Client: My target is a deaminase from Actinomycetes, possibly just one domain of it, and my starting design is a 63-residue minibinder.

Target: MSAHRSWQGKVFIATSLDGYIARVDGDIAWLTDPPPNAGHAKPHAGQPVIPGYEEHLASVDHLVMGRGTYEKVLTFGFWPYPQQQVIVLSRTLATDDSRVTVATSTEEALTLLAERGSTAVYVDGGKVIQDWLRRGLIDDIVLTRAPVLLGRGIPLFGPLDTDVHLIHLATTFNDTGMTSSHYRVAVPTGIG

Starting design: MSEEEERKKIIQEFMEIVEELRKKLSDEEFYKEFRKLLRPLRKILGADYDYLYRFLFLKFMFR

Folding the sequences together gives this model.
């Protein structure tokens, strides 16, 4: 893959403090229905602005996801991405669904993104995010962390060949202990 | 009549309720009510819909 791509890879996701997107069985009650607690710090006026989900979605022209994620989206009863082109990564998926394009490899997906003139891609799914981080294909991360340690689960992040350095852009928090941080992925300090 | 079609109708009705609440309530009131609605939805649909619950949470809690 060429490092001269025309698009930015973007991640918008929530985890436990210790980096899990779900329990091993996929449960997310720790995120969606936490115990009430009046002891969380109160946000102050003038906190920096971090992109919300709708702003994030409006900022991308494509999504890339794995087959498993796509199959889960099919259960919604509505299509959540009417304004974006969706690429599903799968070696084996055959579908008549005109809302998606199947790419049989990351290389094929990158070719499609270039041919279609993408400027920004919402990269979703833990495994795809992990692979694309290793490949240097993620540029922007909005990460929300819930105030809970799970100790085990489905990880957002996985092994890297080298450290991936981040530039912190902003952090905000709410009155339920959720912290949201916006990062840009740093370009290696090589001379070009 | 399939179970899948019934579940999709349940999800669509949930979305309609949430969107009406979003129009009527302040952000603080809405976030509280939204969390209350997610719990019974999870009980009805179960663990197979965990990606849906994550999607809904991101969409409605981080505007």

How does it sit?

Consultant: All structures and binding outcomes here are computational predictions, not measurements. The binder's third helix makes most of the contacts: Y51, L52 and F55 lie against the target's F76, F57 meets its L31, T32 and M178, and L58 its F12 and Y53. From the first helix, I11 and M15 reach target F78, while R39 and R42 on the second form salt bridges with target D33.

Client: Take the binder mutations Q12N/Y49W/R54E. Q12 hydrogen-bonds to the backbone of target G77, Y49 rests on target T75, and R54 grazes target I13 and I28.

Consultant: This candidate scores below the starting design. N12 has no steady contact, W49 stays on T75, and E54 lies against I28. Reversing the charge at 54 may be unfavorable, but the three effects cannot be separated.

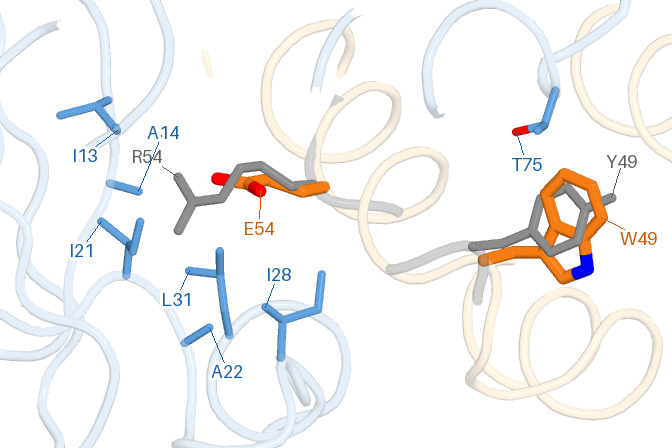
R54E and Y49W near target I13, I28 and T75, with old side chains gray, new ones orange and target residues blue. These views use one predicted model apiece and draw its polar contacts as dashes; the text follows the consensus of the predictions, so the two can differ.

Client: What about R54T alone, shortening that lightly touching arginine?

Consultant: The predicted outcome is essentially unchanged. T54 only brushes target I28, so arginine seems to add little in this design.

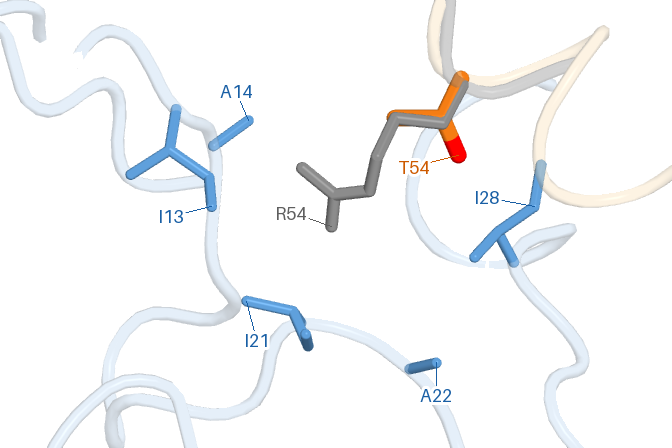
R54T with target I13, A14 and I28.

Client: And Q12A, at the glutamine bonded to target G77?

Consultant: It scores level with the start. A12 has no steady contact, while binder R22 gains a salt bridge with target E54. The G77 bond looks dispensable.

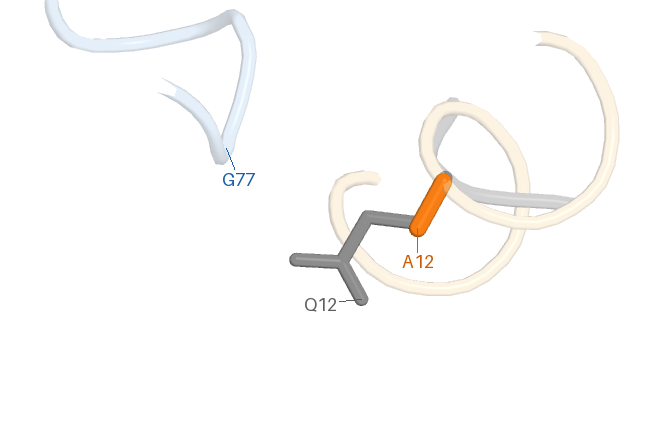
Q12A beside target G77.

Client: Consider I11K/L52A/L58M. I11 touches target F76 and F78, L52 touches F76, and L58 meets target F12 and Y53.

Consultant: That brings a large predicted loss, and the model cannot place the binder reliably. Adding a charge and removing bulk beside the target's phenylalanines could plausibly disrupt hydrophobic packing, though no single mutation can be blamed.

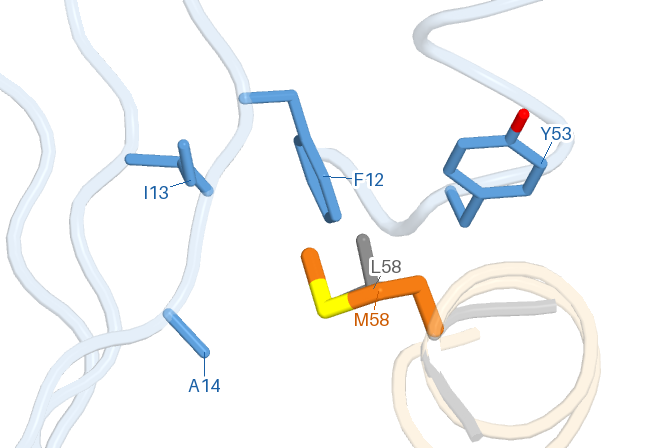
L58M with target F12, I13, A14 and Y53.

Client: How does E6R/R39K/D50S fare? E6 has no steady contact, R39 pairs with target D33, and D50 lies on target G26, near D27.

Consultant: The modelled interface improves, making this the best design so far. S50 hydrogen-bonds to the G26 backbone and touches target I28. K39 lies against target D33 and P34, and R6 makes no steady contact. Binder R35 also gains hydrogen bonds to target L31, D33 and T176. Removing a negative charge beside D27 probably helps, but that mutation is not isolated.

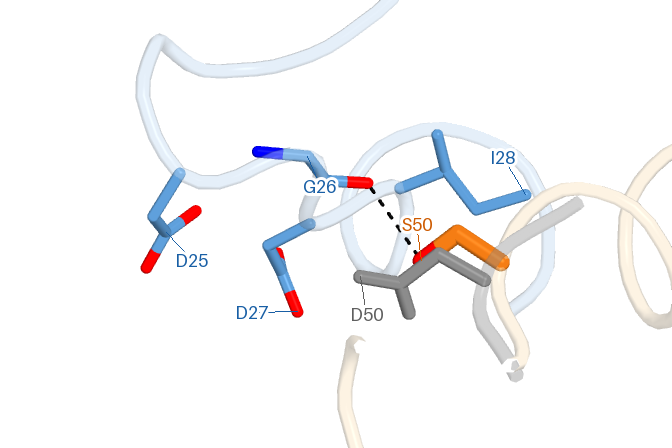
D50S near target D25, G26, D27 and I28.

Client: Keeping those three, suppose we add R22Y/K36M/F55Y. R22 has no steady partner, K36 skims target P34, and F55 sits among target Y53, F76, F78 and P80.

Consultant: It scores about the same as the best design so far. Y22 finds no partner, M36 settles on P34, and Y55 keeps the same four neighbors. That patch appears to accept either ring.

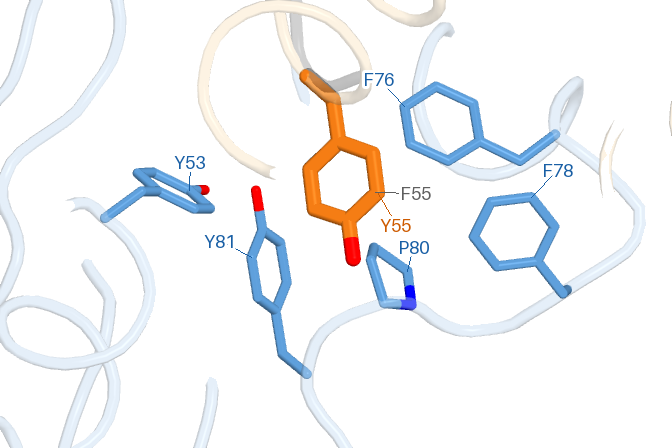
F55Y among target Y53, F76, F78, P80 and Y81.

Client: What does L52A do by itself? The leucine now contacts both F76 and F78 on the target.

Consultant: It is expected to be a much weaker binder. A52 still touches F76 but loses F78, and binder R35 loses its hydrogen bonds. A methyl group is probably too small to fill the space against both rings.

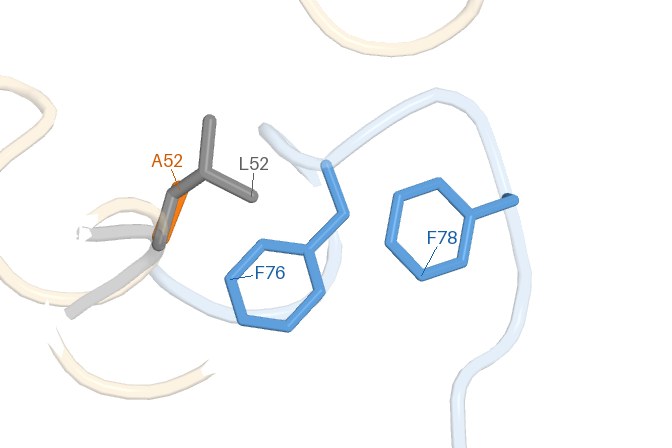
L52A against target F76 and F78.

Client: And K59R? The lysine lies along target Y53 and forms a salt bridge with target E54.

Consultant: There is no clear predicted change. R59 keeps Y53 but loses the salt bridge, suggesting that this pairing is not essential.

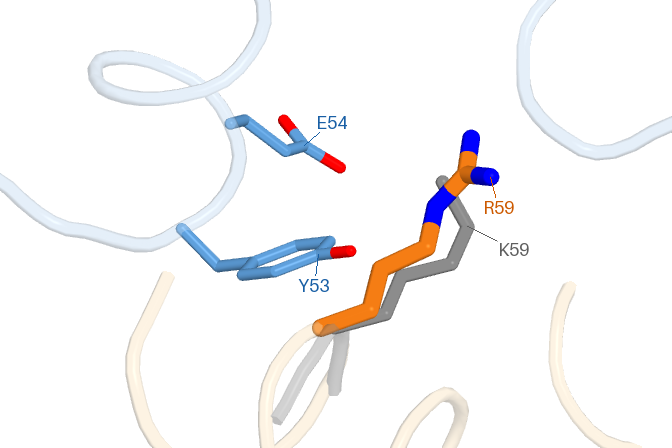
K59R beside target Y53 and E54.

Client: Try Y51H/Y53F/K59E. Y51 nestles among target T69, K72, V73 and F76, hydrogen-bonding to target Y81 and D124. Binder Y53 touches target I28, and K59 pairs with target E54.

Consultant: The modelled interface deteriorates. H51 loses V73 and both hydrogen bonds, F53 keeps I28, and E59 has no salt bridge. Histidine may be too short to reach the polar partners, and glutamate may be repelled by E54; either could contribute.

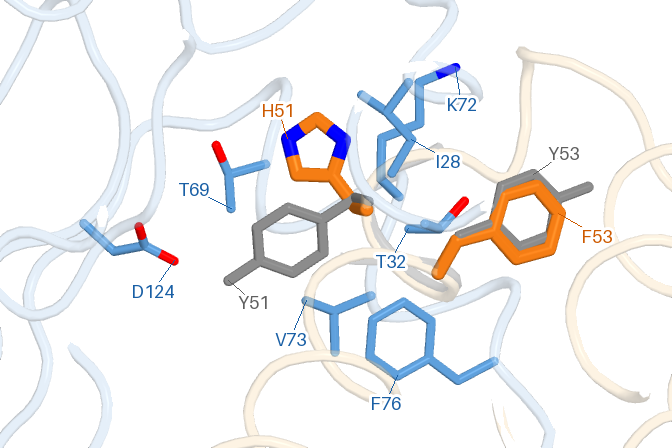
Y51H and Y53F with target I28, T69, K72, F76 and D124.

Client: What of K8S/L38V/Y51W? K8 bonds to the backbone of target L74 and touches T75 and G77, L38 rests on target T32, and Y51 has those same two hydrogen bonds.

Consultant: This candidate scores below the best design so far. S8 bonds to the G77 backbone, V38 loses T32, and W51 keeps T69, K72 and F76 but neither hydrogen bond. The missing tyrosine hydroxyl is again a plausible cause, though its companion mutations may share responsibility.

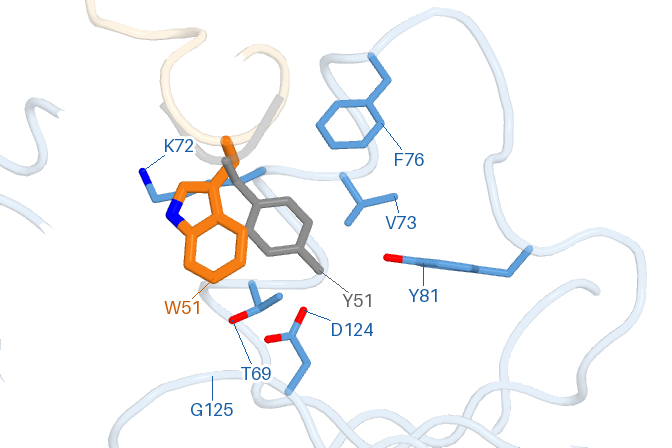
Y51W with target T69, K72, F76, Y81 and D124.

Client: How about I11F, where the isoleucine touches target F76 and F78?

Consultant: The result is a predicted loss. F11 retains only F78, so a rigid ring seems to fit this spot less well than a compact, branched chain.

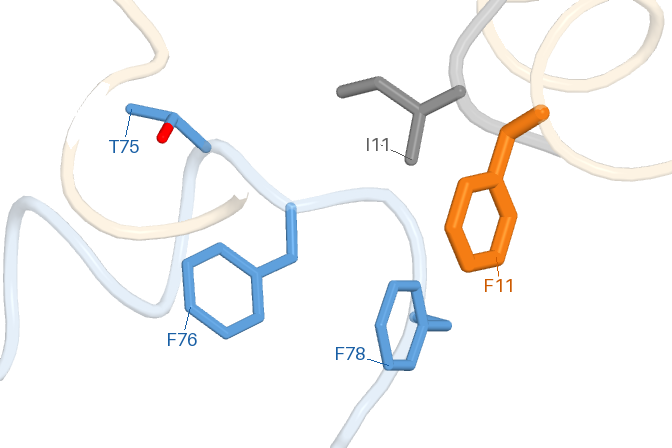
I11F near target T75, F76 and F78.

Client: And L52D, at the leucine against those same phenylalanines?

Consultant: It scores far below the best design so far, with no trustworthy bound arrangement. Burying a carboxylate against aromatic rings is likely costly. Together with L52A, this suggests the position needs hydrophobic bulk.

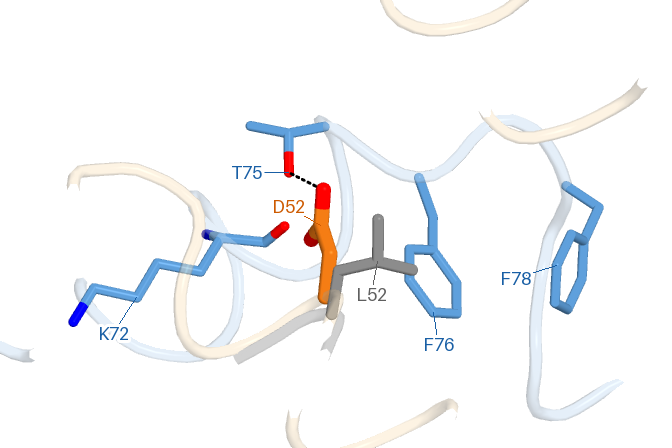
L52D with target K72, T75, F76 and F78.

Client: What happens with M15W? The methionine leans on target F78.

Consultant: A weaker binder is expected. W15 still touches F78, so the contacts do not explain the loss.

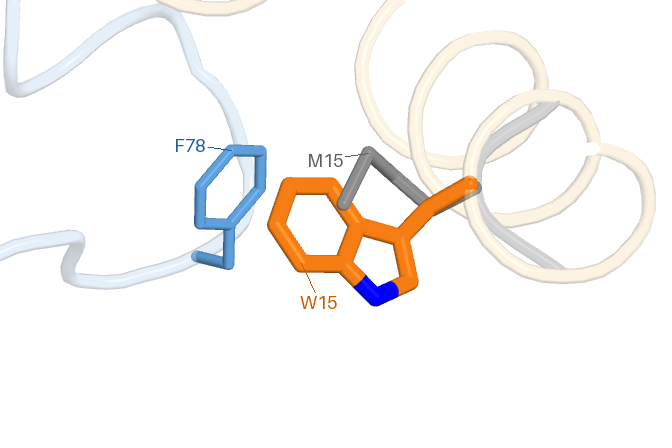
M15W beside target F78.

Client: Consider A47Q, at a loop alanine just within reach of target D25 and G26.

Consultant: The modelled interface holds roughly steady. Q47 lies against D25, but binder R42 loses a salt bridge to target D27 and binder S50 leaves target I28. These shifts may offset each other.

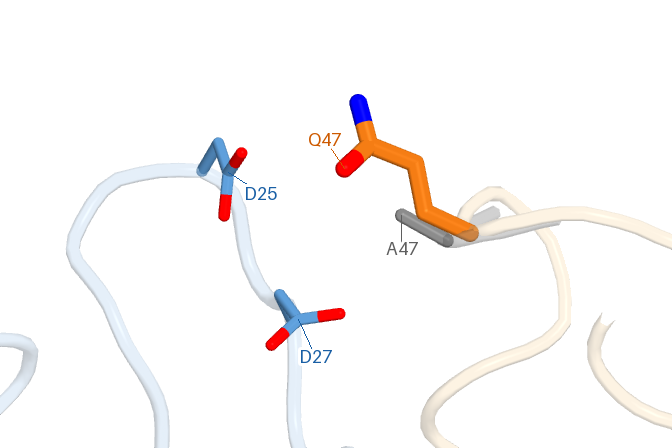
A47Q near target D25 and D27.

Client: And L58Y? The leucine sits against target F12 and Y53.

Consultant: That gives a predicted gain, and the mutation is kept. Y58 retains both neighbors, extends to target I13 and A14, and hydrogen-bonds to the A14 backbone. Binder R54 also gains a hydrogen bond to target Y122. The longer side chain probably fills more space along the target's strand while giving its hydroxyl a partner.

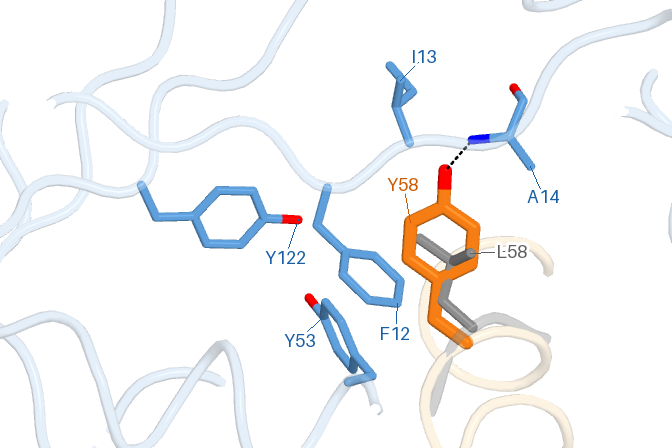
L58Y with target F12, I13, A14, Y53 and Y122.

Client: Which design is best overall?

Consultant: The one carrying E6R/R39K/D50S/L58Y. It scores far above the start, and its interface is predicted with confidence.

Final design: MSEEERRKKIIQEFMEIVEELRKKLSDEEFYKEFRKLLKPLRKILGADYSYLYRFLFYKFMFR

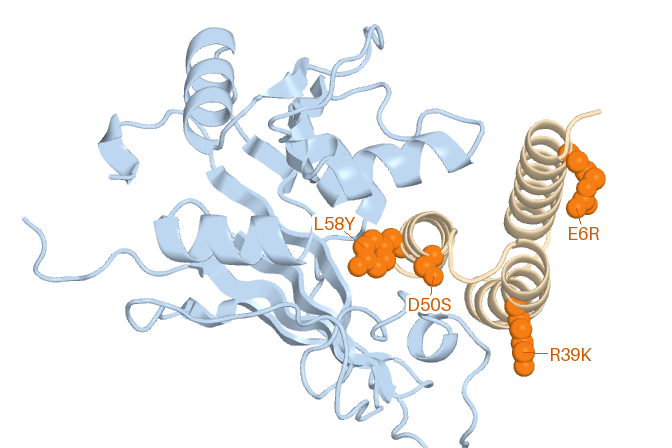
The final complex, with the target pale blue, the binder pale orange and side chains that differ from the start as orange spheres.

Client: So what does this target want from a binder?

Consultant: The predictions favor a hydrophobic face against target F76 and F78, with leucine at binder position 52, isoleucine at 11, methionine at 15 and phenylalanine or tyrosine at 55. They also favor tyrosines whose hydroxyls find partners: at 58, reaching the target's A14 backbone, and probably at 51, reaching its Y81 and D124. Binder F57 and F62 cover target M178, though neither is varied.

Near the target's acidic D27 and D33, the favored design has neutral serine at 50 and basic residues at 39 and 42, with less certain individual contributions. Positions 12, 47, 54 and 59 each tolerate a substitution, although the candidates with glutamate at 54 or 59 score lower. The predictions argue against larger rings at 11 and 15 and, most strongly, against a small or acidic side chain at 52.